Mutating a minibinder against an M48 family peptidase

The target is an M48 family peptidase from Planctomycetota.

Target sequence: MRETIATWLGSFALDPVLRTHAVEVFTALPEPVRRDLMDDPAFVICDIAAGPDALAEVPVGLPQPGRGARSVALKRTLIRRPAAFVRWVIAHELAHAHLRNEGREPGEDPERAADALAAEWGYPRP

Starting binder sequence: RRRRGRMITIKVSLNEKILRKAARKLKKAGVKWFTLHINDDDDDESITIYIDAETGEVEIVKEEQ

The two are predicted to dock like this:
Amino acid sequence: MRETIATWLGSFALDPVLRTHAVEVFTALPEPVRRDLMDDPAFVICDIAAGPDALAEVPVGLPQPGRGARSVALKRTLIRRPAAFVRWVIAHELAHAHLRNEGREPGEDPERAADALAAEWGYPRP
Amino acid sequence: RRRRGRMITIKVSLNEKILRKAARKLKKAGVKWFTLHINDDDDDESITIYIDAETGEVEIVKEEQ
């Protein structure tokens, strides 16, 4: 399981430190959530040097016909933060990706929903 | 050789003109809609960018984390 996850994450343009944390988070996910993300050819995770206040180039995976794509971008500056914070951020972003499975995230407070889901996975907001 | 499916690259910023150009590239590639979630740990914000490639509509949502 962990080796399969690590191999899969190695296919993305992701800083090695961020990839190590992402392997831990994906390993901890419930199986249905892990399948939702890893089996989606249109899910991508990457790093970026700065947020979209500047111009960023973001990869987009091509979906099955008639479907959409979802990408998660992690700011590279995260590598300087404590491991628990970095893993929470990754889990939080994966929660957003999972909740927007068919487009927009449902509900009135997507941020609170993402926090609750990440906490359920073992990554409470530090 | 990569083991991933095919990918394209789009340019993203908070400038809606740039996002509408990305929407055209997505449409040409057959992508109906696209979402991007970015954690901005410097400002404690979540940024979600939604692109409806079929209509060309774009939306930027900022929320406090």

All structures and binding outcomes here come from computational prediction, and none has been measured.

What happens when the starting binder takes L36W and Q65H? The mutant is predicted to bind more weakly, so the start remains the parent. Leu36, on the binder's second strand, rests against target Val58, Ser71 and Val72; the larger tryptophan trades Val72 for Pro52 and Ala73. At the binder's tail, His65 gains a hydrogen bond to target Arg125. These added contacts do not explain the decline.

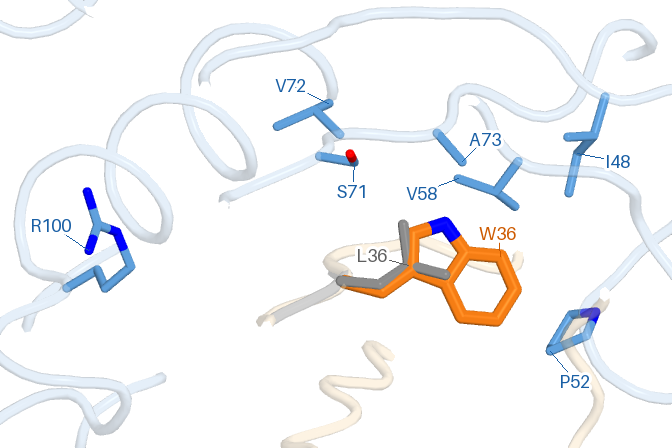
L36W near target Pro52, Val58, Ser71 and Ala73, with the old side chain gray, the new one orange and target residues blue. Dashes in these pictures mark polar contacts in a single prediction; the text follows the consensus of the predictions, so the two can differ.

How do V31L and E63S fare? Computed binding goes down, and both are dropped. In a binder loop, Leu31 extends valine's contact with target Pro63 to Leu62, Gly68 and Ala69. Ser63 removes a negative charge near target Asp109 and Glu111. Both look reasonable, leaving the result unexplained.

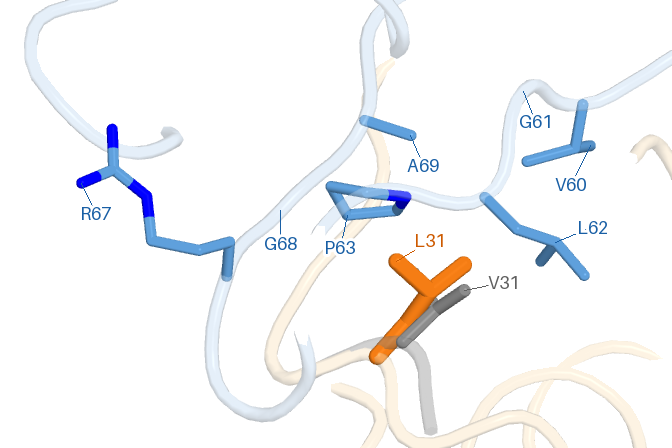
V31L beside target Leu62, Pro63, Gly68 and Ala69.

What do I8F and L26Y do? The mutant is predicted to bind far worse and is discarded. Phe8 in the first strand keeps isoleucine's backbone hydrogen bond to target Val60 and its contact with Leu62. Tyr26 in the helix touches Val60, as leucine does. With the same partners but larger side chains, crowding is a plausible cause.

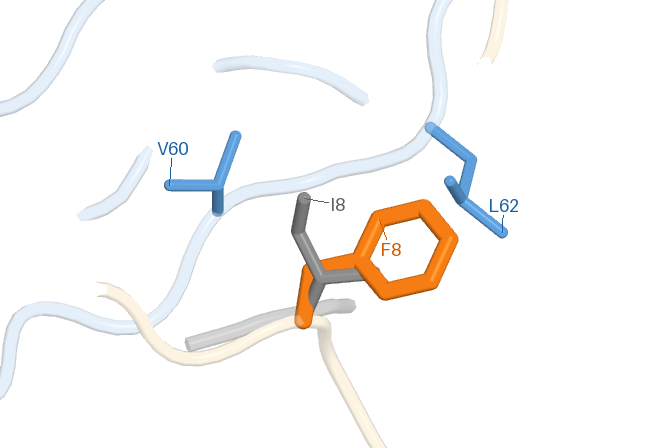
I8F next to target Val60 and Leu62.

What about W33Q with S46Y? The predicted effect is negative, and the parent stays. Gln33, on the second strand, keeps a backbone bond to target Ala69 but loses tryptophan's packing against Gly68, Glu102 and Gly103. On the third strand, Tyr46 exchanges serine's hydrogen bond to target Glu111 for one to Arg125 and leans on His92 and Glu111. Losing the broad tryptophan ring may be the cost.

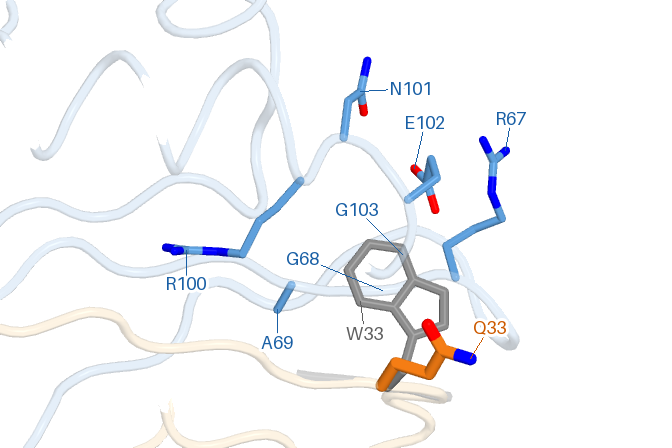
W33Q with target Gly68, Ala69, Glu102 and Gly103.

Where do A29P and L36S lead? Computed binding falls sharply, so neither is kept. Ser36 hydrogen-bonds to target Ser71 but gives up leucine's nonpolar packing, and binder Leu26 and Phe34 lose touch with target Val60. Pro29 loses alanine's faint contact with target Leu62 and may also distort the binder's helix.

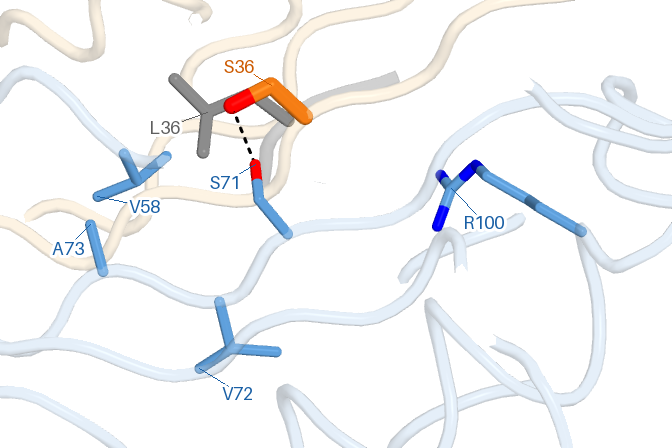
L36S among target Val58, Ser71 and Val72.

How does the binder respond to L14I and L36F? It is predicted to bind worse, and the parent is retained. Ile14, in a loop, keeps its backbone bond to target Pro52 but no longer packs against it. Phe36 holds target Val58 and swaps Ser71 and Val72 for Ala73. With larger and smaller replacements both in poorer mutants, position 36 may need leucine's shape.

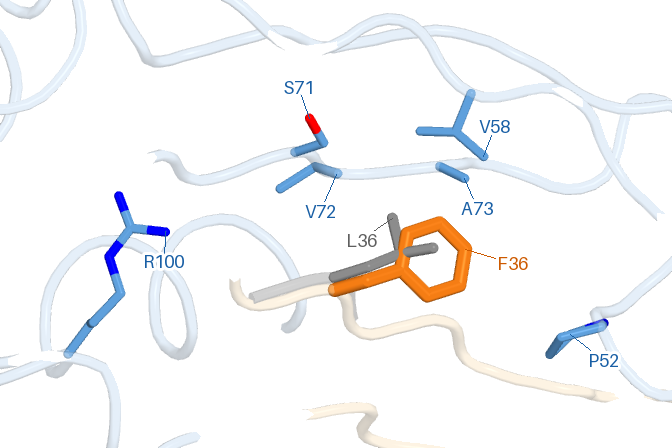
L36F near target Val58, Ser71, Val72 and Ala73.

What follows from I10R and E64A? Predicted binding is about the same, and neither is adopted. Arg10, on the first strand, preserves isoleucine's backbone bond to target Val58 and its contact with Val60, perhaps through its nonpolar stem. Glu64 has no lasting partner, and alanine only grazes the target.

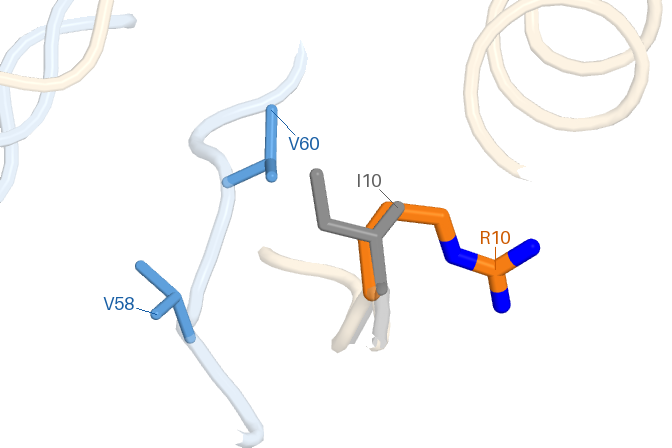
I10R beside target Val58 and Val60.

And I10V with L36Q? This pair is expected to hurt and is set aside. Val10 keeps isoleucine's contacts, whereas polar Gln36 only brushes target Val58, Ser71 and their neighbors. Lost nonpolar packing at 36 seems the likelier cause.

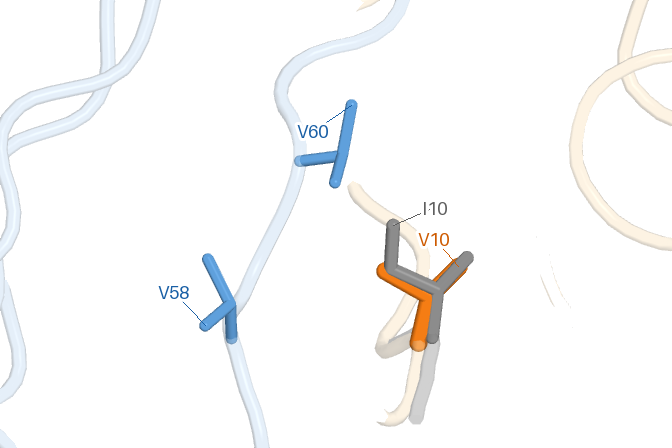
I10V beside target Val58 and Val60.

What is the effect of K11R and F34R? The mutant is predicted to bind much more weakly and is rejected. Arg11, on the first strand, loosens lysine's contact with target Leu55. Arg34, on the second, still meets target Val60, Ala69 and Ser71, but it puts a charge where phenylalanine covers a largely nonpolar patch. That may unsettle the strand, since binder Lys32 and Thr35 lose backbone bonds to target Arg67 and Ala69.

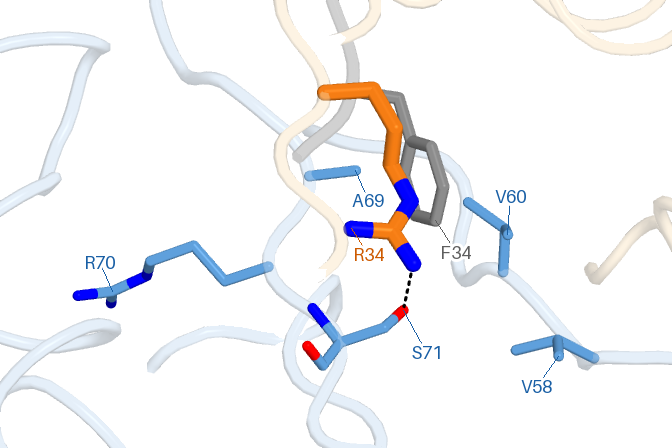
F34R against target Val60, Ala69 and Ser71.

How do K11M and N39R compare with the parent? Computed binding hardly moves, so the parent stands. Met11 touches target Glu57 as well as Leu55. Arg39, late in the second strand, keeps asparagine's contact with target Val89 and gains Trp88, but loses Glu93 and nears the positive Arg125. Gains and losses may cancel.

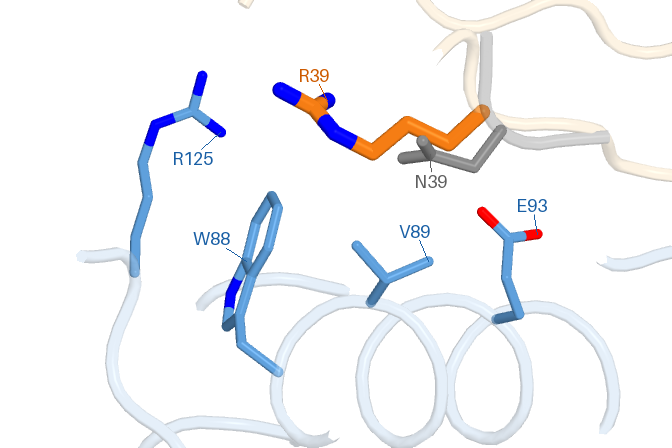
N39R with target Trp88, Val89, Glu93 and Arg125.

What comes of K11D and L14D? The mutant is predicted to bind more tightly and becomes the parent. Asp11 still touches target Leu55, though it lies near the like-charged Glu57. Asp14 keeps leucine's backbone bond and packing with target Pro52 but leaves Asp53. These contacts offer no clear reason for the gain. The benefit may be indirect, as binder Asn39 gains a backbone bond to target Ala73 and binder His37 reaches target Ala97.

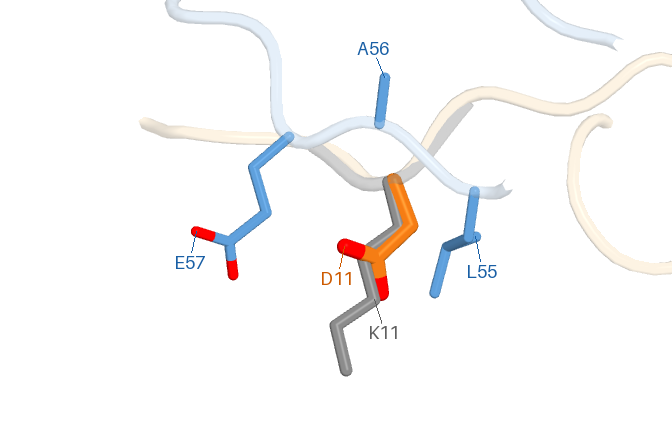
K11D beside target Leu55, Ala56 and Glu57.

What happens with L26D and I38A? Computed binding drops steeply, with no reliable bound arrangement, and both are discarded. In the parent, Leu26 covers target Val60 and Ile38, on the second strand, rests on target Pro52. Charging one and shortening the other probably weakens the nonpolar interface, and perhaps the binder's own core.

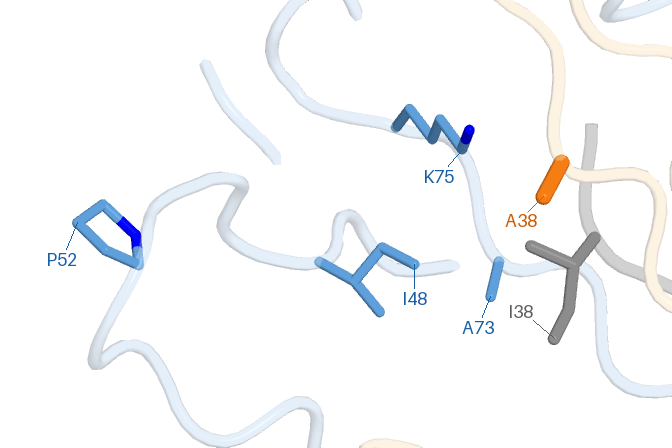
I38A with target Ile48, Pro52, Ala73 and Lys75.

How does L26Y fare alongside N39D? The predicted effect is strongly negative, and the parent is unchanged. Tyr26 again touches target Val60. Asp39 keeps the backbone bond to target Ala73, but loses asparagine's hydrogen bond to the Lys75 backbone and brings a negative charge near Glu93. Repulsion may contribute, though L26Y is common to two much poorer mutants and is also suspect.

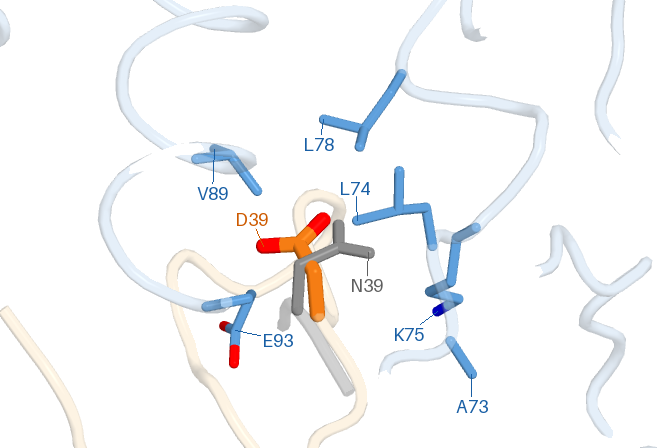
N39D among target Ala73, Lys75, Val89 and Glu93.

What do H37F and S46F bring? The mutant is predicted to bind far better and takes over as parent. Phe37 keeps histidine's backbone bonds to target Ser71 and Ala73 and its contacts with His96 and Ala97, adding Val72 and Arg100. Phe46 trades serine's hydrogen bond to target Glu111 for packing on Trp88, Val89, His92 and Glu93. Together the rings appear to cover a face of the target helix, though their shares cannot be separated. The earlier Tyr46 sits differently and comes with the loss of binder Trp33.

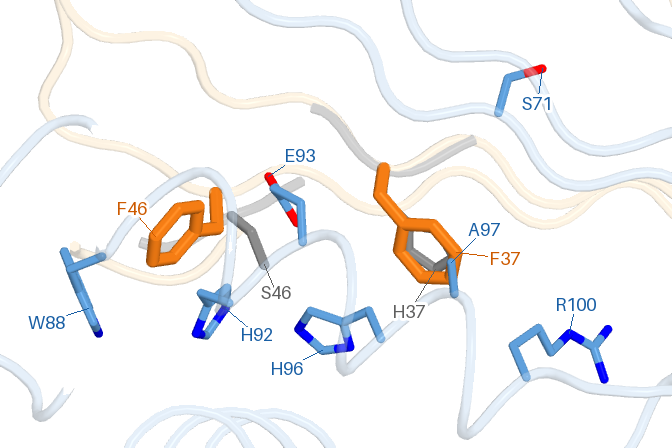
H37F and S46F with target Trp88, His92, Glu93, His96, Ala97 and Arg100.

What about T35I with D43L? Computed binding goes up, making this the new parent. Ile35, on the second strand, gives up threonine's hydrogen bond to target Arg100 but packs against both Arg70 and Arg100, probably along their nonpolar stems. Leu43, in a loop, scarcely meets the target but removes a negative charge near its Asp53. Either mutation could account for the gain.

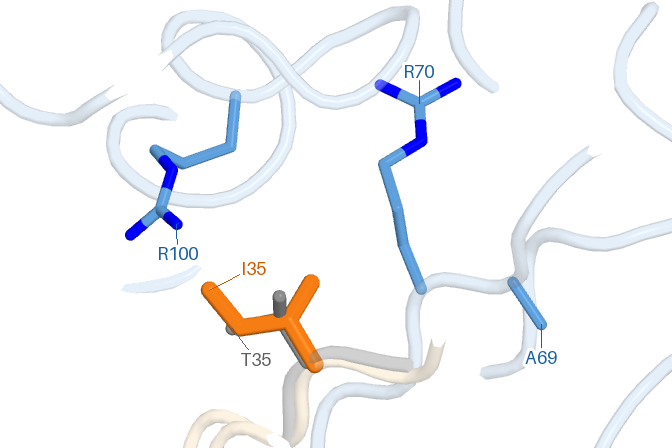
T35I with target Ala69, Arg70 and Arg100.

How do D11Y and G30M turn out? Predicted binding is essentially unchanged, and neither is kept. Tyr11 lies on target Leu55 and Glu57 without aspartate's charge clash. In a loop where glycine makes only glancing contact, Met30 touches target Pro65 and forms a backbone bond to Gly66. The extra contacts bring no evident benefit.

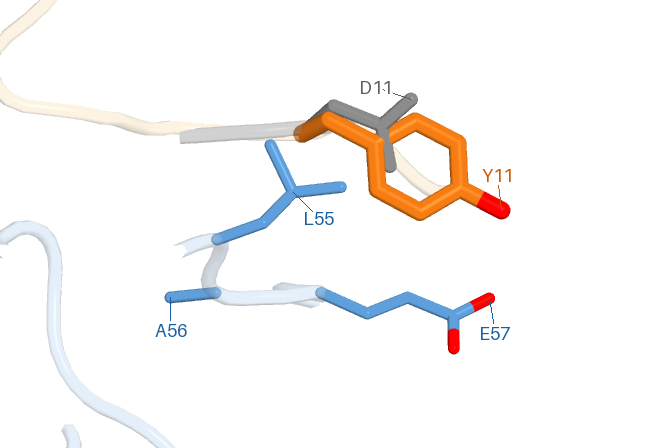
D11Y beside target Leu55, Ala56 and Glu57.

The best design overall carries K11D, L14D, T35I, H37F, D43L and S46F. It is predicted to bind far more tightly than the start, with a confidently modelled interface.

Final binder sequence: RRRRGRMITIDVSDNEKILRKAARKLKKAGVKWFILFINDDDLDEFITIYIDAETGEVEIVKEEQ

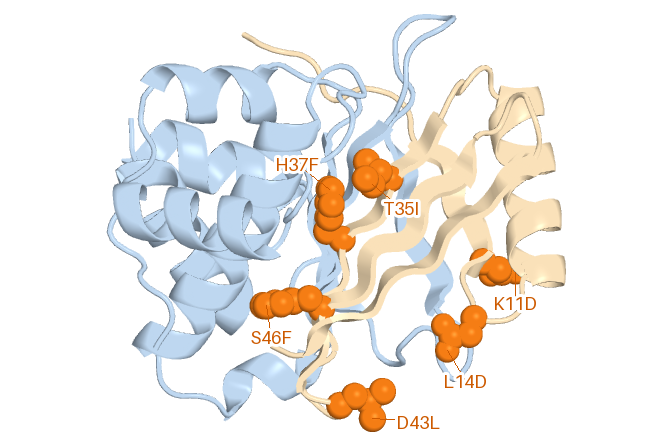
The final complex, with the target pale blue, the binder pale orange and side chains that differ from the start as orange spheres.

What does this target want from a binder? The predictions favor backbone pairing along two target strands: binder positions 8, 10 and 12 with target Val60, Val58 and Ala56, and binder positions 33, 35, 37 and 39 with the stretch from target Ala69 to Lys75. They favor nonpolar side chains around that pairing, with binder Leu26, Phe34 and Leu36 on target Val58 and Val60, binder Ile38 on target Pro52, and a large ring at 33. The largest predicted gain comes with phenylalanines at 37 and 46, against the target helix bearing Trp88, His92 and His96. Isoleucine at 35 together with an uncharged 43 is also favored. At the edge, binder Asp40, Asp41, Asp42 and Asp44 form modelled salt bridges with target Lys75, Arg80 and Arg81, though these positions are untested. Positions 10 and 11 appear relatively tolerant.

The predictions argue against replacing binder Leu26 or Leu36, shrinking Trp33 or Ile38, and placing a positive charge at 34 or a negative one at 39. Because every mutant carries two mutations, each single-position preference remains an inference.